Sequence variants of a nanobody designed against a Lactococcus PadR regulator

The target is a PadR family transcriptional regulator from Lactococcus, with the sequence: MLKGILDGCVLRVIADGEVYGYELIQKLKQSGFDNAVGGTIYPILQKLEKNGDVTSLMKKSKEGPNRKYFQITEQGLVTLQAFWEDFDSLVGKVNRIWGESNERDV

The starting nanobody, numbered sequentially along its chain, is: EVQLVESGGGLVQPGGSLTLSCAASGFSLRRPLVAWYRQAPGKKRELVAYIIFSDYTGYMKSVKGRFTISRDNAKNSVYLQMNSLRAEDTAVYYCAAARAKRNVLYWGQGTLVTVSS

Computed backbone of the complex, before any changes:
């Protein structure tokens, strides 16, 4: 369950600009995904690349090892839209099942 | 019929501003991810900015802080406000909408922006 949600979140982070794996992991942890570790995130990146949703490019670092940066493709934007439509629909269904009218002043 | 029509392009001096519009007919822009791409002569088409249904946005690095994408659901339109324009912003700008059920981006015809002194 959580991995399906993570796929969309990974793709959304990449859509904001190219990132390498460590940056991505840190951004996801900052958003509260405490289980965003290499063993979870790198298989997702591999799947997204295999499906054509992202591409990767090795960039040389003057001070460290080359890093693999990920960039969203045109297909990846379509995938991102599909994720959000499915997620929005799911949240709506869950809220109707569990939802009492819980009005808030804001 | 489904159409995306860009407008607002033109000739502008460096440092100037333009607002591009993308109007849809035949479908709603309220839900789809809408993106602006641009293509300069001899270059690959590149993503400039996008907006999703919850109005979260993304921008390419070179335009962040200068360009703003927005949505007007009442007019079924998306806009790209371009400020502090530079010569390297010269390109044909395309509006594209992502419809997940169709697995494709739908493209407009493009509008030319020329930034020249």
């Amino acid at each position: 369950m959580l991995k399906g949600i993570l796929d969309g979140c990974v793709l959304r982070v990449i859509a904001d600009g190219e990132v390498y794996g460590y940056e991505l992991i840190q951004k996801l942890k900052q958003s509260g995904f405490d289980n965003a570790v290499g063993g979870t995130i790198y298989p997702i990146l591999q799947k997204l690349e295999k499906n054509g949703d992202v591409t990767s490019l090795m960039k040389k670092s003057k001070e460290g090892p080359n890093r693999k940066y990920f960039q969203i493709t045109e297909q990846g934007l379509v995938t991102l839209q599909a994720f959000w439509e499915d997620f929005d629909s799911l949240v709506g269904k869950v809220n109707r099942i569990w939802g009492e009218s819980n009005e808030r002043d804001v | 019929e489904v159409q995306l029509v860009e407008s607002g392009g033109g000739l502008v001096q460096p440092g100037g501003s333009l607002t591009l519009s993308c109007a849809a007919s035949g479908f709603s822009l309220r839900r789809p991810l809408v993106a602006w791409y641009r293509q300069a002569p001899g270059k690959k088409r590149e993503l400039v900015a996008y907006i999703i249904f919850s109005d979260y946005t993304g921008y390419m690095k070179s335009v962040k802080g200068r360009f703003t994408i927005s949505r007007d659901n009442a007019k079924n339109s998306v806009y790209l406000q371009m400020n502090s324009l530079r010569a390297e912003d010269t390109a044909v700008y395309y509006c594209a909408a992502a419809r997940a059920k169709r697995n494709v981006l739908y493209w407009g015809q493009g509008t030319l922006v020329t930034v020249s002194s």

All structures and effects described here are computational predictions, and none has been examined by experiment.

The first variant, Y50E/N103S, is predicted to be damaging relative to the starting design, which is the initial reference. Y50 in CDR2 hydrogen-bonds to target R12 and rests against R12 and A15, while N103 in CDR3 only grazes target Q75 and V78. Glutamate could complement the arginine but lacks the ring's broad surface. The variant cannot be placed reliably on the target, so this explanation is an inference.

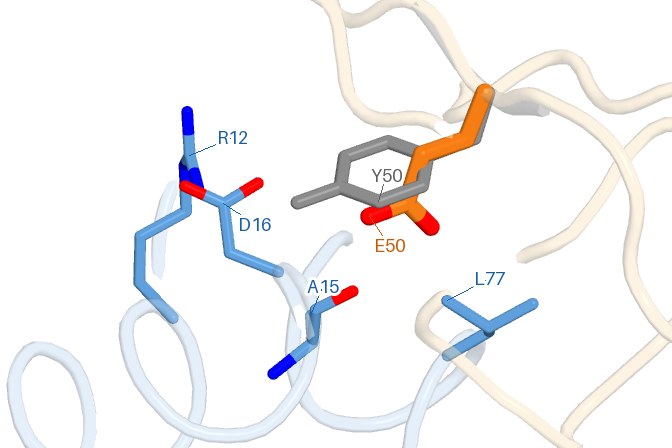
Y50E on the reference pose, with the old side chain in gray, the new one in orange and target R12, A15, D16 and L77 in blue. Only one of the repeated predictions is pictured each time, with dashes for its possible hydrogen bonds; the description keeps to bonds found in a majority of the models.

With N103R/L105P, the modelled interaction gets weaker. L105 in CDR3 lies against target E74 and V78, and proline would both shorten this side chain and constrain the backbone. The new arrangement is uncertain, and the arginine may also contribute.

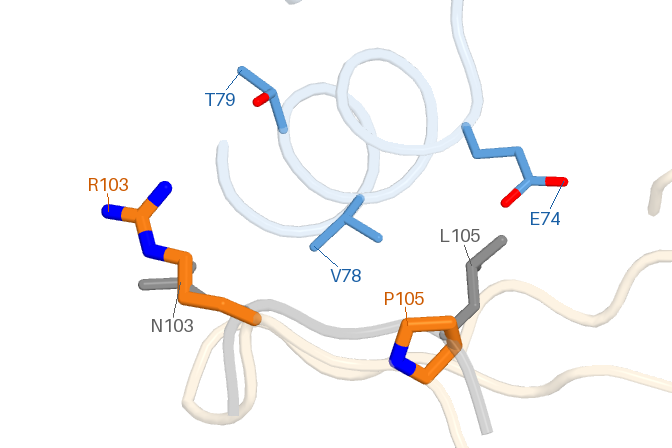
N103R/L105P with target E74, V78 and T79.

Y50L/I52D is predicted to destabilize the complex. Leucine cannot reproduce the hydrogen bond to target R12, and aspartate puts a charge where I52 meets the indole of target W84. Either could be costly, although no dependable structure shows what happens.

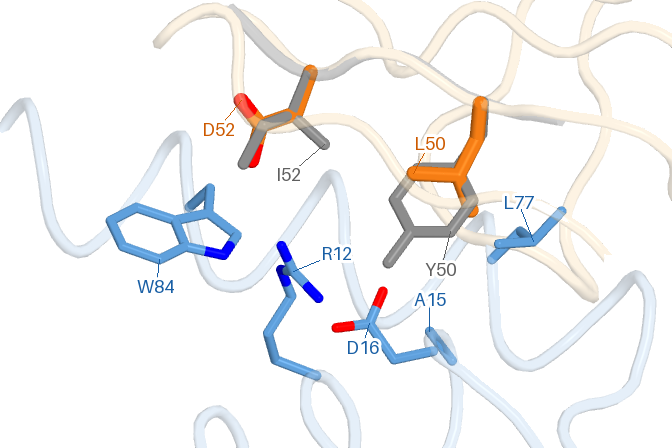
Y50L/I52D on the reference pose, with target R12, A15, D16, L77 and W84.

A35I/F53W also weakens the modelled interaction. A35 in CDR1 is just within reach of target L77, and F53 in CDR2 leans on target W84 and D88. Both replacements are larger, which suggests crowding, but their contacts are unresolved.

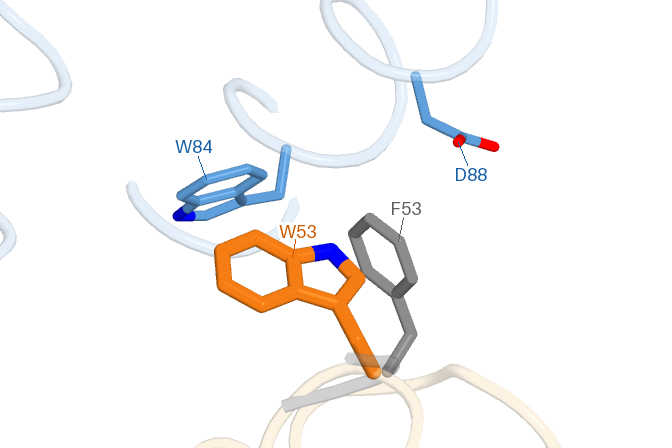
F53W on the reference pose, with target W84 and D88.

The prediction for N103Y/L105N is a less stable complex, of uncertain geometry. Asparagine is a polar substitute for a leucine that covers the hydrophobic target V78, a plausible cost that cannot be separated from that of the added tyrosine.

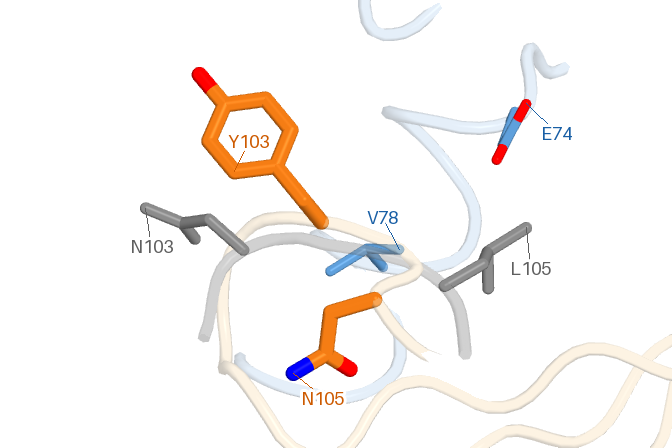
N103Y/L105N with target E74 and V78.

A100L/N103D is predicted to be damaging. A100 in CDR3 lightly brushes target Q81, A82 and E85, and there may be little room for leucine against this helix. Without a reliable placement, the role of each mutation stays open.

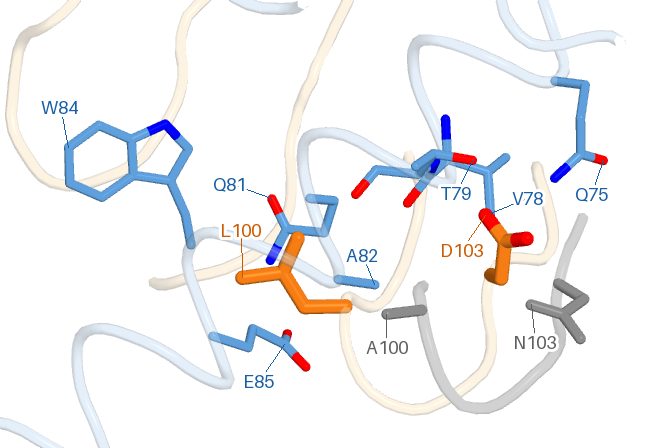
A100L/N103D on the reference pose, with target Q75, V78, T79, Q81, A82, W84 and E85.

For L33E/N103T, the computed interaction is weaker. L33 in CDR1 sits against target L77 and Q81 and makes a backbone hydrogen bond with Q81. The variant has no clear binding mode, possibly because a carboxylate is expensive to bury beside a leucine.

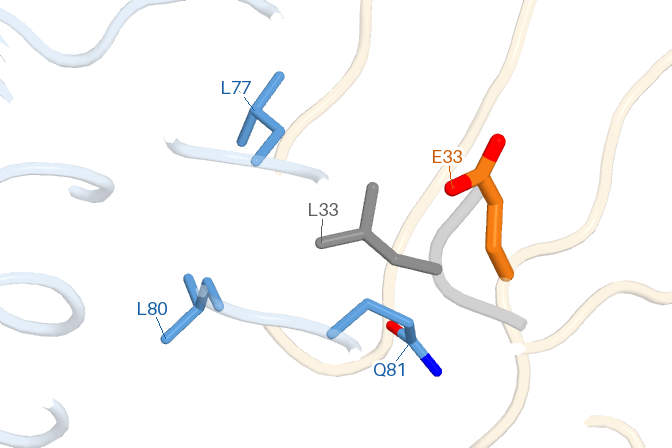
L33E with target L77, L80 and Q81.

F53Y/G58D is expected to destabilize the complex. Tyrosine adds a hydroxyl to the ring that contacts target W84 and D88, while aspartate replaces a glycine close to target D16. Repulsion between the aspartates is conceivable, though the model is too uncertain to show it.

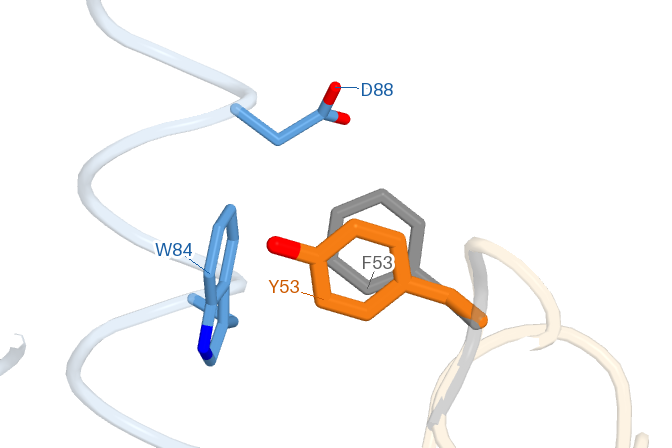
F53Y on the reference pose, with target W84 and D88.

Y50I/T57K is predicted to be tolerated, and the reference stays unchanged. I50 keeps the contact with target A15 but gives up those with R12. K57 skims target R12, as threonine did, and also D16. Elsewhere, binder R31 loses its backbone hydrogen bond with target Q81, and binder A98 its contact with target V78. The tyrosine's hydrogen bond thus appears dispensable, at least alongside K57.

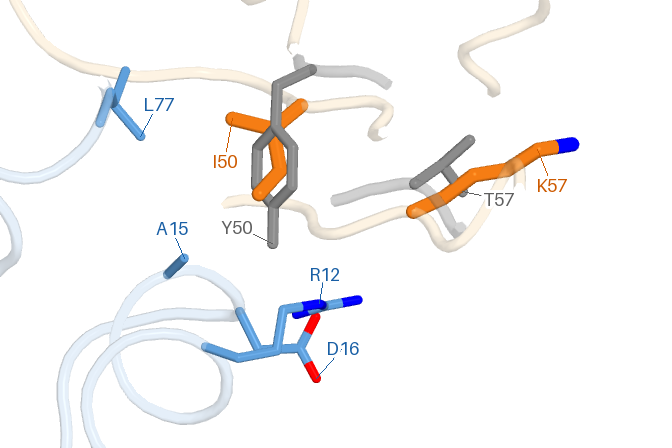
Y50I/T57K with target R12, A15, D16 and L77.

The modelled interaction gets weaker with A35V/L105H. Valine adds bulk near target L77, and histidine puts a polar ring where leucine meets target E74 and V78. The new contacts are undefined, but the result fits a preference for leucine at 105, a small residue at 35, or both.

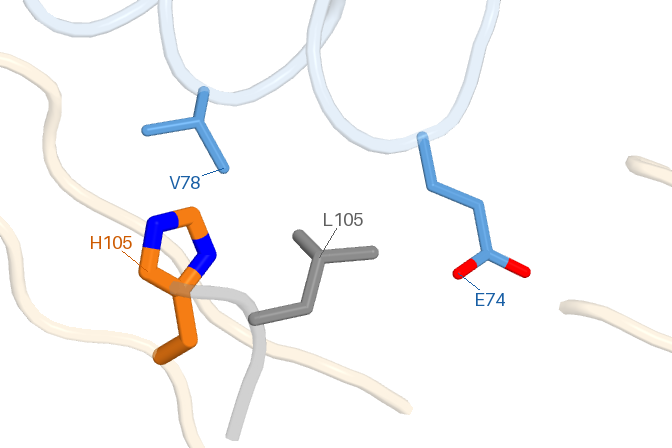
L105H on the reference pose, with target E74 and V78.

P32K/F53G is predicted to be advantageous and becomes the reference. P32 has only marginal contact with target Q81, and K32 is similarly peripheral to target Q81, E85 and V106. Glycine removes the ring that lay against target W84 and D88, leaving a faint contact with W84. Binder I52 now reaches target L80, while the links from binder R31 to target Q81 and from binder A98 to target V78 are lost. A smaller, more flexible residue may let CDR2 settle differently, but neither mutation can be credited alone.

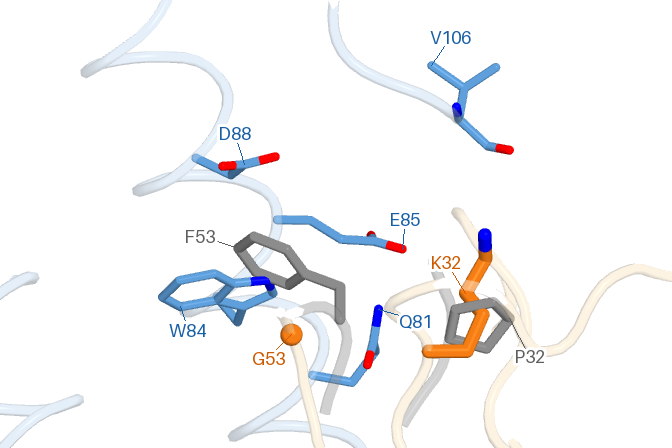
P32K/F53G with target Q81, W84, E85, D88 and V106.

Against this new reference, R31G/G58Y is predicted to be severely damaging. R31 now forms a salt bridge with target D88, although it also lies near the like-charged target R104. Glycine removes that pairing, and tyrosine adds a large ring near target D16. Either might explain the result, for which no trustworthy geometry emerges.

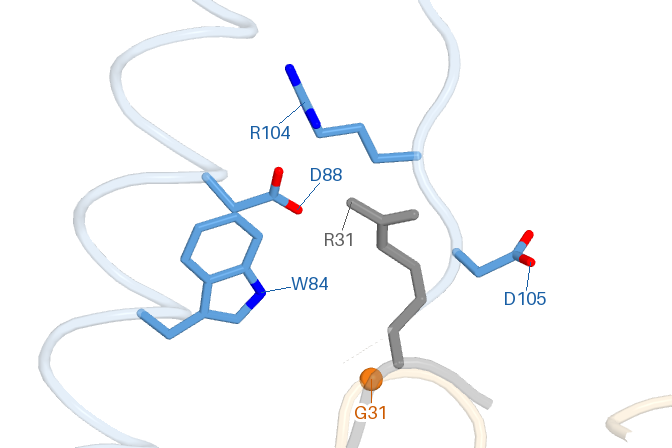
R31G on the reference pose, with target W84, D88, R104 and D105.

T57H/N103V makes the modelled interaction much weaker, and leaves the binder's position in doubt. In the reference, T57 makes a backbone hydrogen bond with target R12, and N103 is at the fringe of target Q75 and V78. A backbone bond could survive substitution, so these contacts do not explain so large an effect.

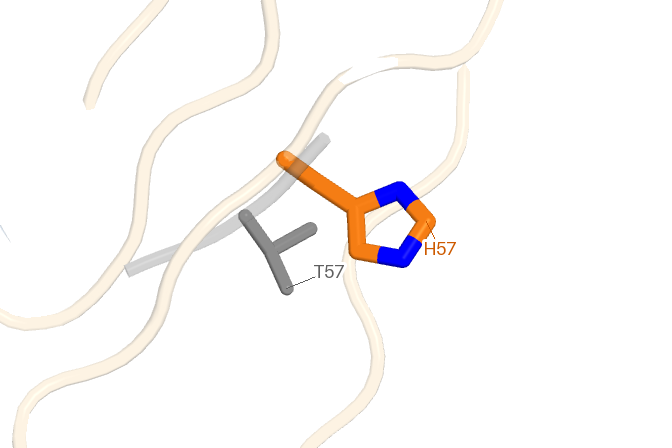
T57H, with no target residue near enough to be drawn.

Y50M/I52K is predicted to destabilize the complex greatly. Y50 contacts target R12, A15 and L80, and I52 lies against target L80 and W84. The variant's own contacts are unknown, but methionine forfeits the hydroxyl that bonds to R12, and lysine, like aspartate before it, brings a charge to a hydrophobic patch.

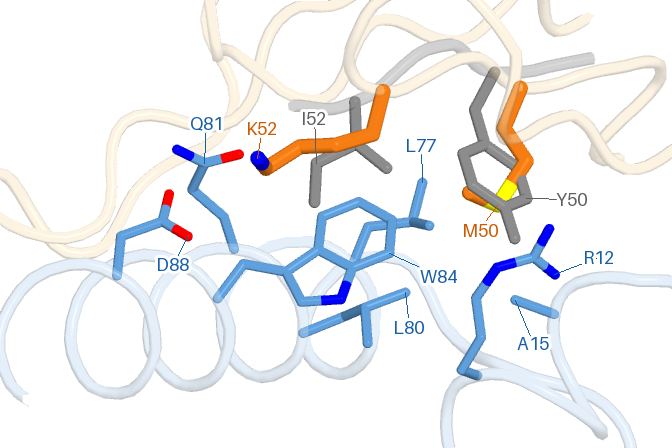
Y50M/I52K with target R12, A15, L77, L80, Q81, W84 and D88.

With R99D/N103S, the modelled interaction gets much stronger, and both mutations join P32K/F53G in the reference. R99 has no persistent target contact, and D99 and S103 only graze target V78. The gains lie elsewhere, as binder L33, A98 and A100 close onto target L80, V78 and Q81, respectively. This suggests an indirect effect on how CDR3 sits against the helix. N103S also occurs in the unfavorable first variant, but with a different partner and background, so neither mutation is isolated.

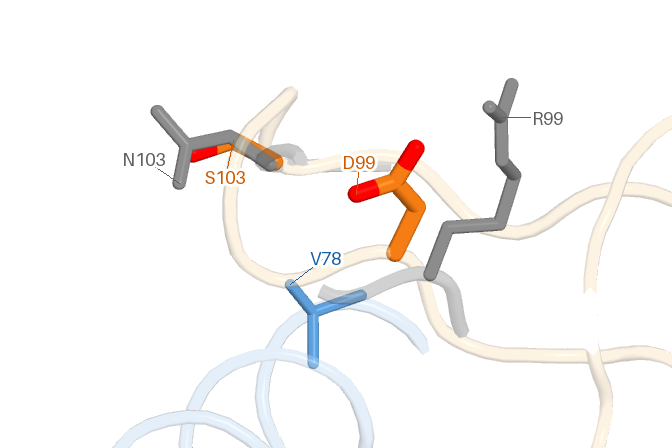
R99D/N103S with target V78.

L33R/Y56M is predicted to be highly damaging. L33 now nestles among target L77, L80 and Q81, and Y56 in CDR2 rests on target W84. No reliable complex is obtained, plausibly because a charge enters the first site and an aromatic ring leaves the second.

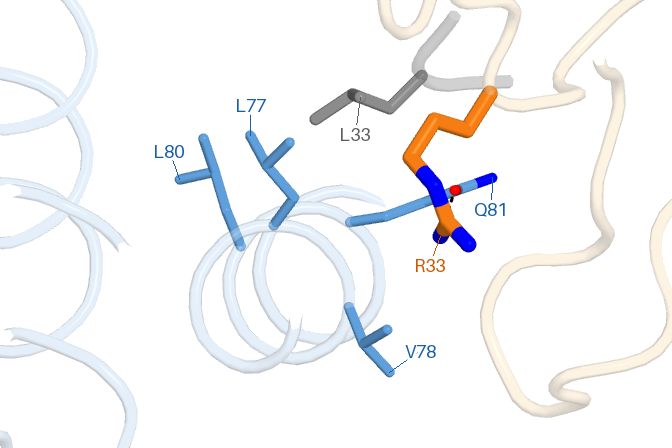
L33R with target L77, V78, L80 and Q81.

L33M/S54Y leaves the modelled interaction essentially unchanged and is not carried forward. M33 preserves the contacts with target L77, L80 and Q81, including the backbone hydrogen bond, as befits a hydrophobic residue of similar size. Where S54 hardly reaches target W84, Y54 lies against it and hydrogen-bonds to target D88, yet these additions bring no net predicted benefit.

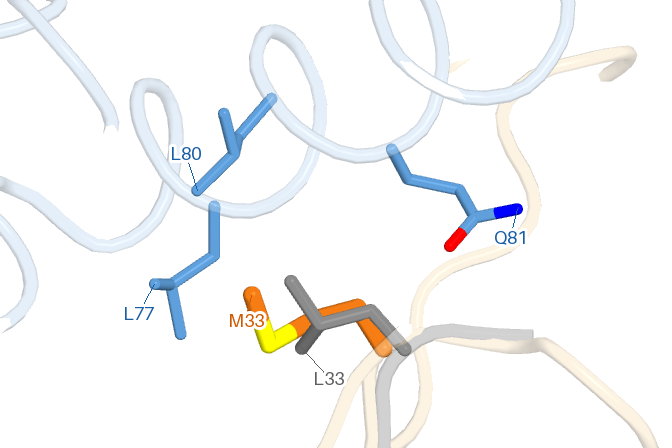
L33M with target L77, L80 and Q81.

A large destabilization is predicted for L33N/A100E. Asparagine places a polar amide by target L77 and L80. Glutamate replaces an alanine that fits against target Q81 and A82, near the acidic E85. Lost hydrophobic contact and charge repulsion are both reasonable inferences, though the bound structure is unresolved.

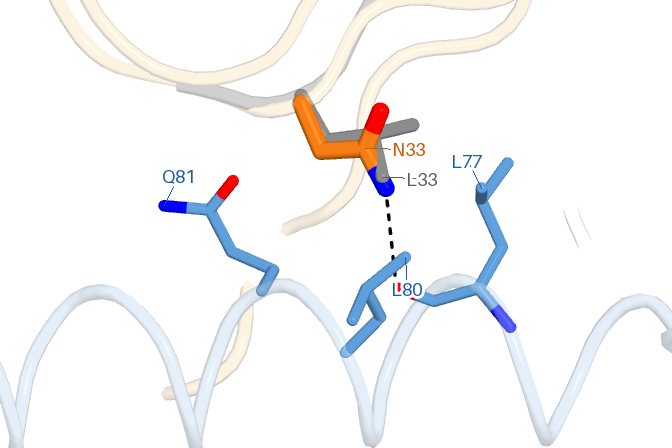
L33N with target L77, L80 and Q81.

I52P/A100R makes the computed interaction far weaker. R100 keeps the contact with target A82, loses that with Q81 and forms salt bridges with target E85 and D86. P52 loses the isoleucine's hold on target L80 and W84, although binder S54 now meets W84. The new salt bridges apparently do not offset the lost packing or a possible distortion of CDR2.

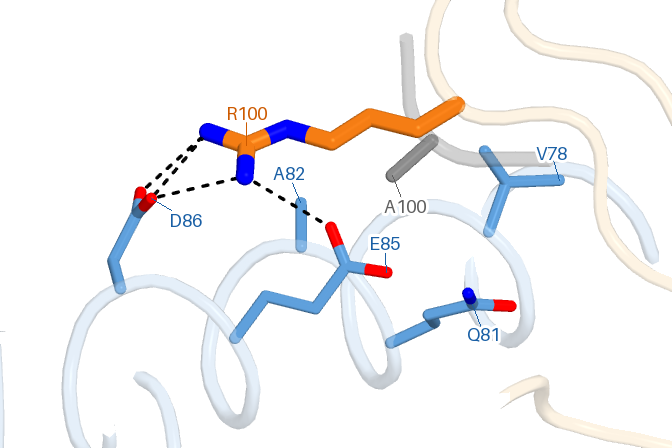
A100R with target V78, Q81, A82, E85 and D86.

The best design overall carries P32K/F53G/R99D/N103S. Its modelled interaction is much stronger than that of the starting design, and its interface is predicted with moderate confidence. Its sequence is: EVQLVESGGGLVQPGGSLTLSCAASGFSLRRKLVAWYRQAPGKKRELVAYIIGSDYTGYMKSVKGRFTISRDNAKNSVYLQMNSLRAEDTAVYYCAAADAKRSVLYWGQGTLVTVSS

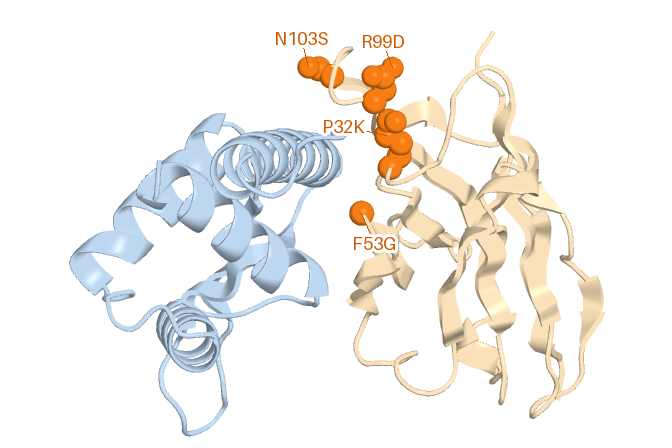
The final complex, with the target in pale blue, the binder in pale orange and side chains that differ from the start as orange spheres.

The predictions favor a binder that covers the target's helical face from E74 to W84 with mostly hydrophobic side chains. Leucine or methionine at binder position 33 suits target L77, L80 and Q81, while I52 meets target L80 and W84, and Y56 adds a ring against W84. In CDR3, the small A98 and A100 fit against target V78, Q81 and A82, and L105 covers target E74 and V78. Framework Y37, L47 and W107 extend this surface over target E74 and L77, and binder R45 pairs with E74. At the polar edge, Y50 hydrogen-bonds to target R12 and D16, and T57 makes a backbone bond with R12, although isoleucine and lysine are tolerated together at these positions.

The models also favor K32 with G53, and D99 with S103, pairs that make little direct contact. They disfavor variants with charged or polar residues at 33, charge or proline at 52, polar residues or proline at 105, or larger side chains at 35 and 100, though each trend rests on paired mutations. Preserving the close hydrophobic fit appears to matter more to the predicted interaction than adding hydrogen bonds or salt bridges around it.